Changes to a minibinder against the protein-export chaperone SecB

The target was the protein-export chaperone SecB from Lachnospiraceae.

Target sequence: MDCVLKLNALVFDDITFKRLGMHSDNELEISFSVSIGTNIADQDIKKVSVKVLGEKREEYSFEIQASGFFSFEGNAEDSIIQQNAVAIVMPYIRSEVSLLTAQPGVEPVVIPPLNIAEMMSDNKR

Starting binder sequence: MKKERRKRSDLPPYRFRSKTDKGPDDDDEMELKEFTFTLSEREFKIFSKMSVEELKEFFPFFSDEEIELIKNIIKAVWEVFFS

Modelled complex:
């Protein structure tokens, strides 16, 4: 399968962090909002926005939103293209979460990198 | 929607705009799909292990294709953020 998914631009729409306290035993709760846009006139033009809201009650909260703009060349199902576009945006989100939580008095969130090529080859069912 | 449940495993279904809906500001030529879920670390772990068929019980409004996407996102969040 000869497919090229090109990231033409990536922007951060929002990055915020609020400290509420120095330590709590509360669970980190993460909320995701994903928006996938396809150009009406050109099905190969995609937009993906990912918003992450994190909250550790009484300790901190954060919000990150990133948008990626893509063009696709090749033959693949739309869902596969969309999955790979989201997968390209996710590492940028991961890096910002790691930076925001690497402050003194906060337990760092460290996230391993993703392998996009393997994710595309594993898309069966 | 003001409908709510005590457990968030039955989160409000993600919202799709119609194929002619516009996103914010300058997306007037984009057809948008949007989904939102709020899960704890424990819930991400549990859902990341579910099959497509199991996930359909929690997200009954979505097509098989959309469930596959949701499954991959949940799995990626678990692997990236928590494992």
């Amino acid at each position: 399968m000869d497919c090229v998914l090109k990231l033409n631009a990536l922007v951060f729409d929002d990055i915020t962090f609020k400290r509420l306290g120095m330590h709590s035993d509360n669970e980190l709760e993460i909320s995701f909002s994903v928006s996938i846009g396809t150009n009406i006139a050109d099905q190969d033009i995609k937009k993906v926005s990912v918003k992450v809201l994190g909250e550790k009650r009484e300790e901190y909260s954060f919000e990150i939103q990133a948008s990626g703009f893509f063009s696709f060349e090749g033959n693949a199902e739309d869902s596969i293209i969309q999955q790979n576009a989201v997968a390209i945006v996710m590492p940028y989100i991961r890096s910002e979460v790691s930076l925001l939580t690497a402050q003194p008095g906060v337990e760092p969130v460290v996230i391993p990198p993703l392998n996009i090529a393997e994710m595309m080859s594993d898309n069966k069912r | 929607m003001k409908k709510e449940r005590r457990k968030r495993s039955d989160l409000p279904p993600y919202r799709f705009r119609s194929k002619t809906d516009k996103g914010p500001d300058d997306d007037d030529e984009m057809e948008l799909k949007e989904f939102t879920f709020t899960l704890s670390e424990r819930e991400f772990k549990i859902f990341s292990k579910m099959s497509v068929e199991e996930l359909k019980e929690f997200f009954p409004f979505f097509s098989d294709e959309e469930i596959e996407l949701i499954k991959n996102i949940i799995k990626a969040v678990w692997e990236v953020f928590f494992s």

All structures and outcomes described here were computed, and none was measured.

Step 1. M30Y+N72F was predicted to strengthen binding greatly. Binder position 30 lay in a loop beside a target strand, where methionine had rested against G37, T38, N39 and K47. The broader tyrosine kept those partners and also reached target I45 and F69. In the binder's third helix, N72 had hydrogen-bonded to target Q83. Phenylalanine gave up that bond but lay across target Q83, V86, A87, M119 and N123. The binder shifted, bringing its P24 against target F69. Both rings probably helped by covering more nonpolar surface, though their shares could not be separated. This became the working design.

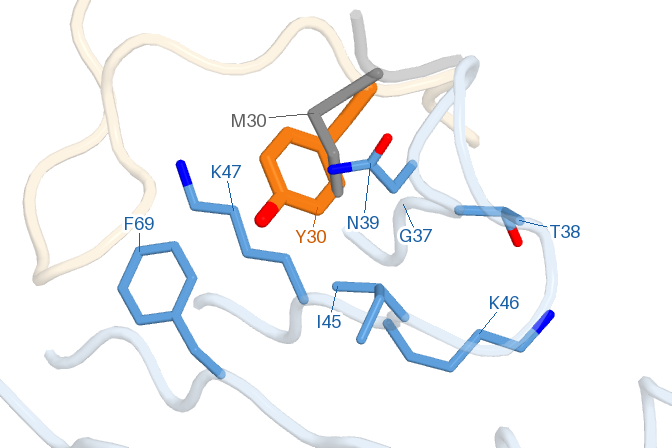
M30Y near target G37, T38, N39, I45, K47 and F69, with the old side chain in gray, the new one in orange and target residues in blue. The close-ups each come from a single predicted structure, whose polar contacts are dashed; the discussion ignores those that don't recur across predictions.

Step 2. With M1G+L11N+Y30M, computed binding went down. Binder positions 1 and 11 had no lasting contact with the target before or after. The restored methionine at 30 still met target G37, T38, N39 and K47, but fell short of I45 and F69. As the binder moved, its P24, F44 and F81 lost contact with target F69, F32 and M90, respectively. The result suggested that tyrosine had contributed in step 1, although the other two changes could have acted indirectly. The working design was kept.

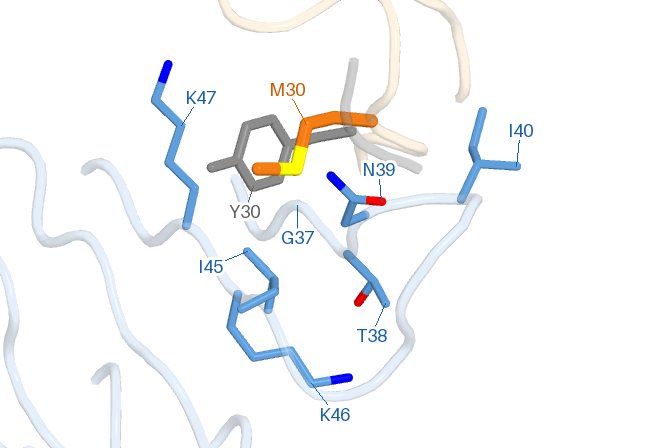
Y30M beside target G37, T38, N39, I45 and K47.

Step 3. Y30F+L69N+I73M was predicted to weaken binding. Phenylalanine differs from tyrosine only by a hydroxyl, yet in the shifted complex F30 retained just T38 of its target partners. In the third helix, L69 had lain against target I36, Q82 and Q83, whereas asparagine touched S79 and hydrogen-bonded to the two glutamines. M73 left target V34 for F32, Q82, Q83 and V86. The binder's strand gained contacts, but its F44 and F81 came off target F32, and F72 came off A87. The new polar bonds apparently did not repay the lost packing, and the changes were dropped.

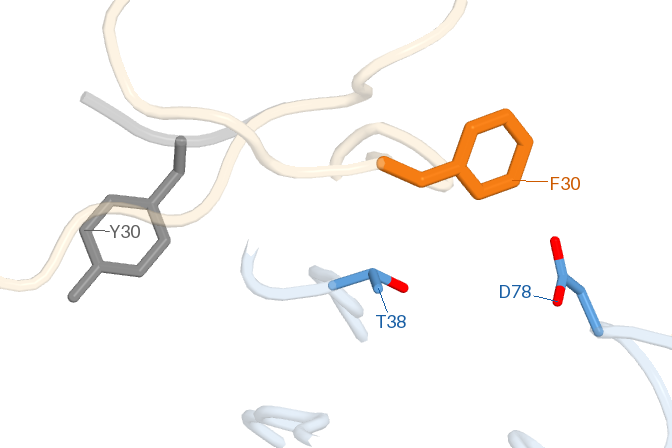
Y30F with target T38 and D78, the old binder laid onto the new pose.

Step 4. Computed binding fell sharply with K3R+Y30R+V80E. No reliable placement of the binder emerged, so only the old contacts offered clues. Binder K3 had been away from the interface, Y30 had lain near the positive target K47, and V80 in the third helix had fitted against target M90, R94 and L114. Arginine may have been repelled by K47, and glutamate may have suited the nonpolar M90 and L114 poorly despite the neighboring R94. The working design stayed as it was.

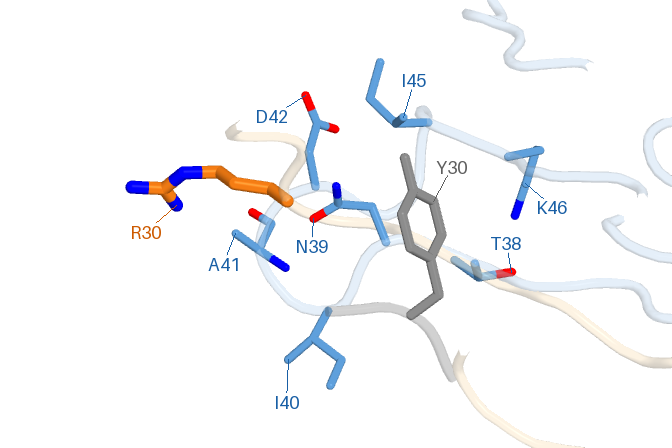
Y30R near target T38, N39, I40, D42, I45 and K46, the variant laid onto the earlier design's pose.

Step 5. Y30H+T36Y+F81V was predicted to weaken binding severely, and the complex could not be modelled with confidence. Histidine offered a smaller, more polar ring at position 30. T36, on the binder's strand, had only grazed target F32 and S33. F81, at the end of the third helix, had filled a largely hydrophobic site formed by target F32, M90, I93, R94, V97 and I111. Valine would probably leave much of that site empty, a plausible cause that this combination did not isolate. None of the changes was kept.

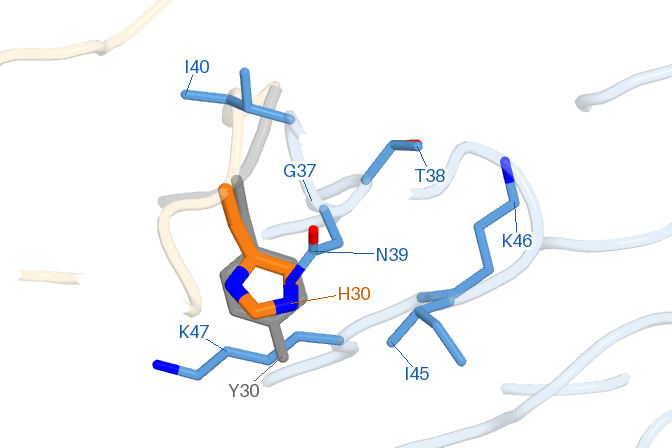
Y30H beside target G37, T38, N39, I45 and K47.

Step 6. K3R+R15M+E68D+K71D sent computed binding steeply down. Binder positions 3, 15 and 71 made no persistent target contact in either form. In the third helix, E68 had brushed target Q83 and R125, and the shorter aspartate brushed only Q83. The binder shifted and gained some strand contacts, while its P24, Y30 and L69 lost target F69, I45 and I36, respectively. The changed residues' own contacts did not explain so large a drop. Aspartate is poor at supporting helices, so two of them may have unsettled this one. The variant was set aside.

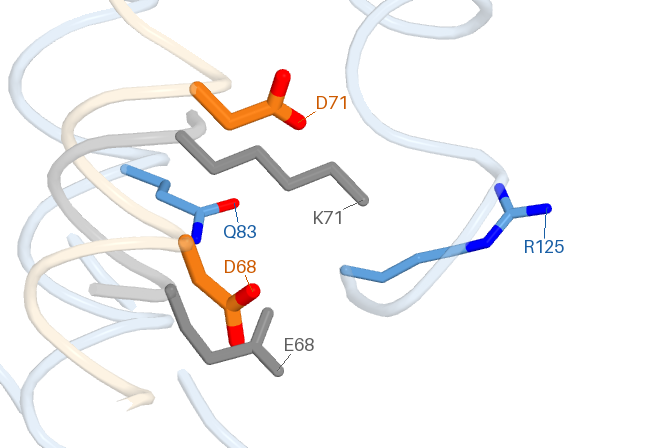
E68D and K71D with target Q83 and R125.

Step 7. A large loss of binding was predicted for E29D+F35D+V80T, which gave no dependable model of the complex. In the binder's loop, E29 had made a backbone hydrogen bond with target I40 and leaned against it. F35 had paired through its backbone with target V34. Aspartate favors strands poorly, and at 35 it would put a charge beside a hydrophobic stretch of the target, so it may have disrupted the pairing. Threonine at 80 preserved the shape of valine but added a hydroxyl near target M90 and L114. The working design was retained.

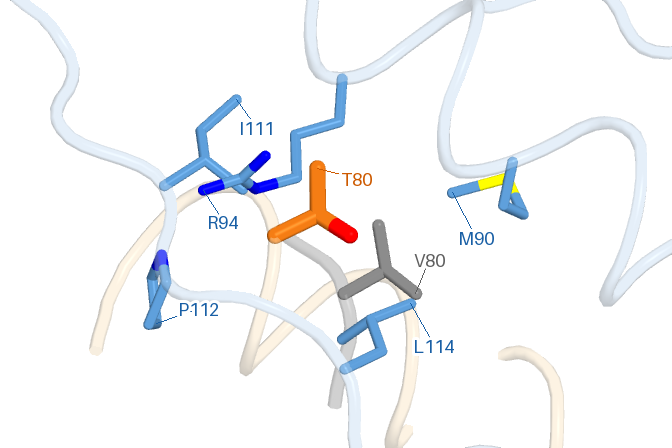
V80T near target M90, R94, I111, P112 and L114.

Step 8. M1F+E34K+F72K lowered computed binding. Binder position 1 remained clear of the target, and strand position 34 only skimmed target V34 and S35 with either charge. The clearest difference was at 72, where lysine kept target Q83 but lost V86, A87, M119 and N123. Binder V80 and F81 also slipped off target M90, and P24 off F69, although the strand gained some packing. A flexible, charged side chain was probably a poor substitute for a ring on this partly hydrophobic patch. F72 stayed in the working design.

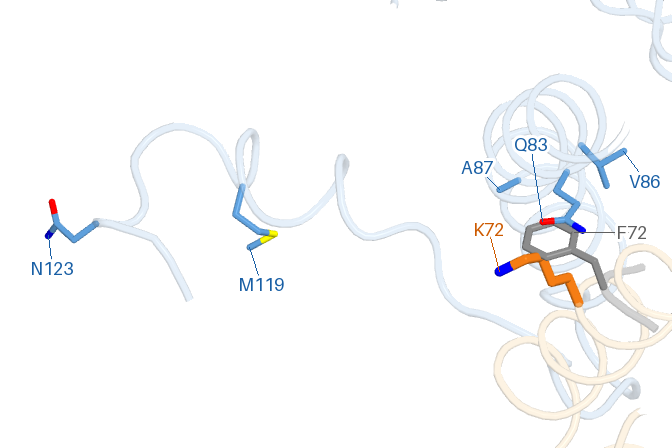
F72K with target Q83, V86, A87, M119 and N123.

Step 9. R6S+E29H was predicted to weaken binding. Neither residue at binder position 6 held a contact with the target. H29 preserved the backbone hydrogen bond to target I40 but lacked the packing that glutamate had made there, and binder P24 left target F69 as the complex rearranged. A slightly looser loop could account for the result, though the evidence was thin. Both changes were discarded.

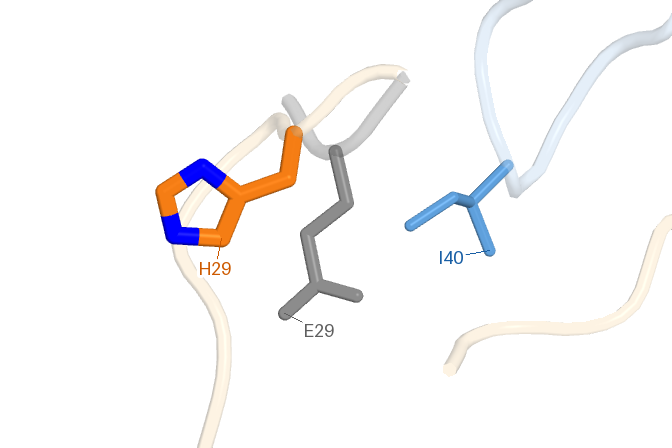
E29H beside target I40.

Step 10. Computed binding declined with M1G+L32I+V52L. Binder position 1 again made no contact, and loop position 32 stayed at the fringe of target S35, I36 and G37. In the second helix, L52 came within light reach of target N123, K124 and R125, which valine had not. Binder E68 and K71 gained contacts with target N123, and F72 with M120. Meanwhile binder F44 lost target F32, and V80 and F81 lost M90. Contacts with the target's tail seemed a poor trade for this hydrophobic packing, and the working design did not change.

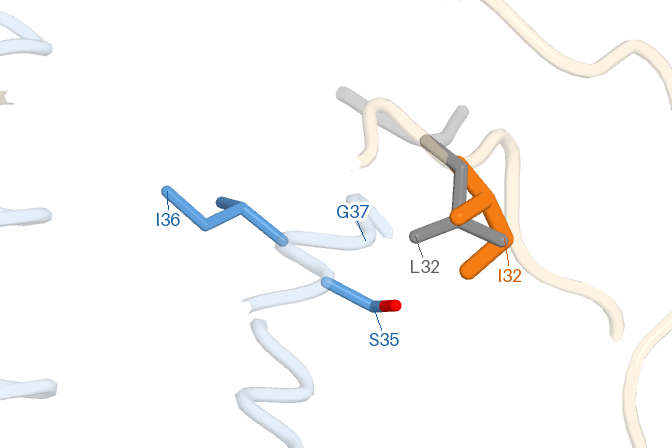
L32I alongside target S35, I36 and G37.

Step 11. For E31F+E68R, the prediction was weaker binding. Binder loop position 31 made the same backbone hydrogen bond to target T38 with either residue, and the ring found nothing to lie against. R68 exchanged glancing contacts with target Q83 and R125 for a hydrogen bond involving the backbone with N123. The binder shifted, bringing its F35 onto target I36 and F72 onto M120. These contacts did not explain the decline. Neither change was carried forward.

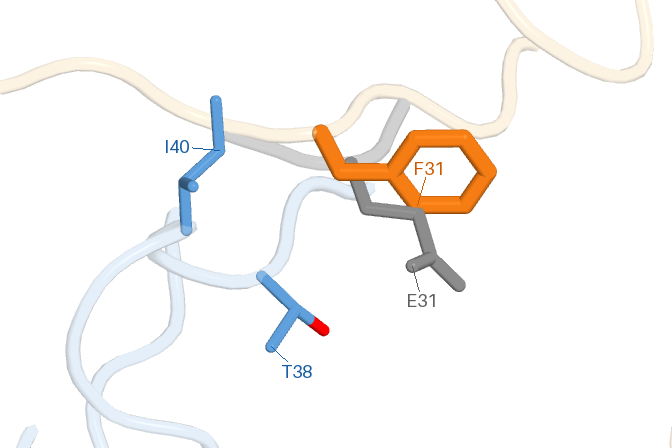
E31F with target T38 and I40.

Step 12. E29L+Y30I+F35L+F62L was predicted to strengthen binding. The binder's loop slid along the target by one residue. L29 took over much of the former tyrosine site, against target G37, T38 and K47. I30 inherited the backbone bond to target T38 from binder E31 and packed against T38 and I40, while binder D28 assumed the backbone bond to I40. Binder D26 formed a salt bridge with target K47, and P24 left target F69 to hydrogen-bond with K47 through its backbone. L35 preserved the pairing with target V34, and position 62 remained outside the interface. Tyrosine was therefore replaceable, probably because leucine filled its place in a better anchored loop. All four changes entered the working design.

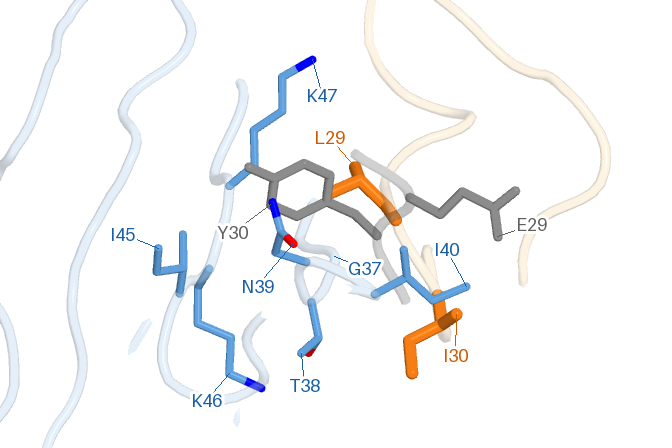
Y30I and E29L with target G37, T38, N39, I40, I45 and K47.

Step 13. Computed binding went up with F37L+L39M+V80T. On the binder's strand, L37 and M39 kept the backbone bonds to target F32 and I30, though leucine lost the ring's packing against F32 and binder T36 ceased to pack against target S33. T80, like valine, lay against target M90 and R94 and made a backbone hydrogen bond to R94. No new contact accounted for the gain. Since V80T had also appeared in step 7, threonine was evidently tolerable, at least in this setting, which cast more suspicion on that step's aspartates. This variant became the working design.

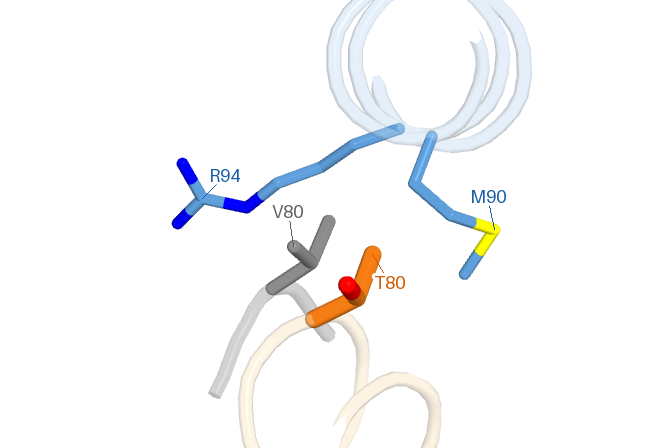
V80T beside target M90 and R94.

Step 14. R17Q+S40V left computed binding essentially unchanged. Binder position 17 stayed off the target. At the end of the binder's strand, valine replaced the serine's hydrogen bond to target E27 with packing against E27 and E29. Binder R42 gained a salt bridge to target E27, while the backbone bonds from binder E41 and R42 to E27, and from T80 to target R94, disappeared. Gains and losses appeared to cancel, and the working design was kept.

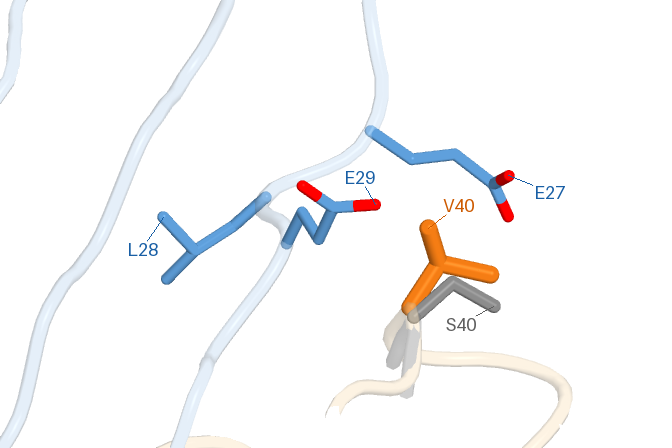
S40V near target E27, L28 and E29.

Step 15. R6K+L29Q+I30D+T36S was predicted to weaken binding markedly. Binder position 6 remained uninvolved, and S36 rested against target S33 without the threonine's hydrogen bond. Q29 lost the site on target G37, T38 and K47, while D30 lost T38 and I40 and only grazed G37. Binder P24 also came away from target D13 and K47, and D25 from F69, although R42 gained a salt bridge to target E27. Making both hydrophobic anchors polar had probably released the loop. These changes were not adopted.

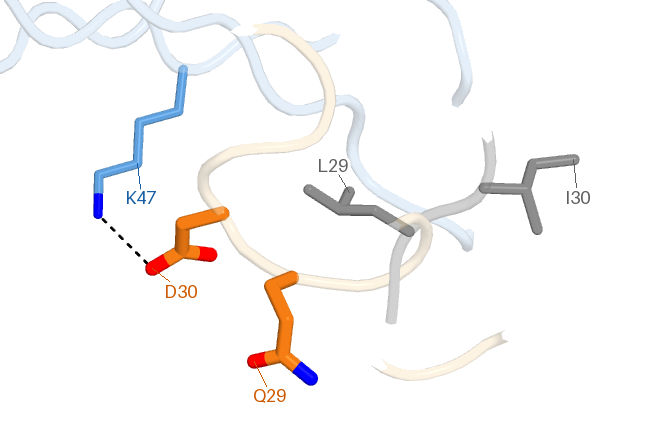
I30D and L29Q with target K47, the old binder laid onto the new pose.

Step 16. With E31K+E68S, computed binding dropped heavily, and the binder could no longer be placed reliably. Binder E31 had been only marginally in contact with target I36 and G37, and E68 with Q83, so the contacts did not explain the loss. Removing two negative charges and adding a positive one may have altered the binder's own structure or its wider electrostatics. The working design was left unchanged.

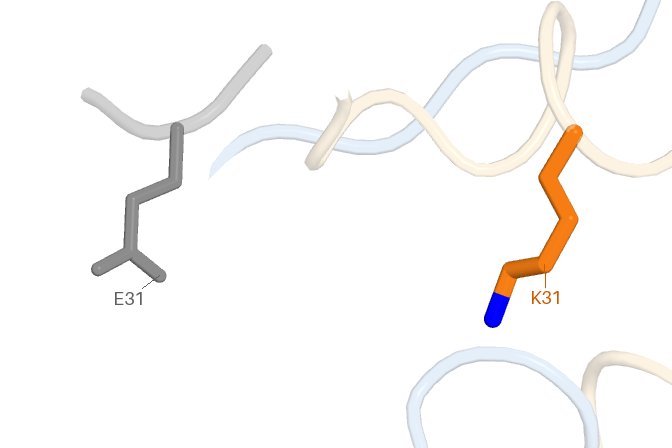
E31K, with the variant laid onto the earlier design's pose and no target residue close enough to be drawn.

The best design was the one from step 13, carrying E29L+M30I+F35L+F37L+L39M+F62L+N72F+V80T relative to the start. It was predicted to bind far more strongly than the starting binder, with a confidently modelled interface.

Final binder sequence: MKKERRKRSDLPPYRFRSKTDKGPDDDDLIELKELTLTMSEREFKIFSKMSVEELKEFFPFLSDEEIELIKFIIKAVWETFFS

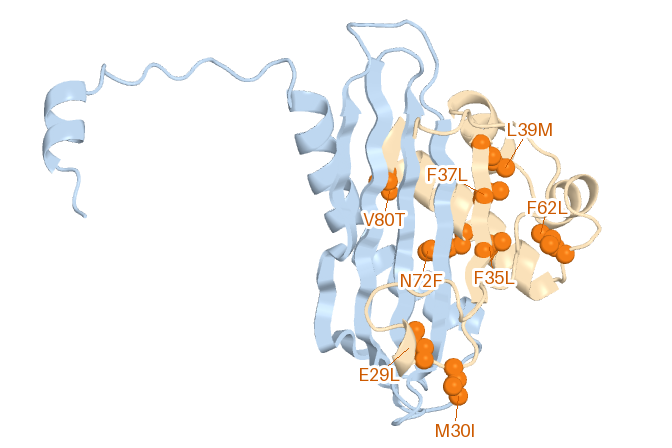
The whole final complex, with the target in pale blue, the binder in pale orange and side chains that differ from the start as orange spheres.

The predictions favored a binder that paired with the target's exposed strand and covered the hydrophobic surface beside it. Binder K33, L35, L37 and M39 made backbone bonds to target I36, V34, F32 and I30. Medium-sized hydrophobic residues sufficed at 35, 37 and 39, while threonines at 36 and 38 hydrogen-bonded to target S33 and S31. In the preceding loop, the favored arrangement had leucine at 29 against target G37, T38 and K47, isoleucine at 30 against T38 and I40, and an acidic D26 paired with K47.

On the third helix, the predictions favored a ring at 72 over target Q83 and V86, and hydrophobic residues at 69, 73 and 77 against target Q82, F32 and I30. Valine or threonine suited position 80 beside target M90 and R94. Large aromatics occupied 81, against target V52, M90 and V97, and 82, against L28 and I30.

The predictions disfavored combinations that put charge at binder positions 30, 35, 72 or 80, made both loop anchors polar, shrank F81, or traded packing on target F32 and M90 for contacts with the tail. Every variant that replaced binder E31 or E68 also fared worse, despite their slight side-chain contacts. Because changes always came in groups, these preferences were firmer for the combinations than for any single residue.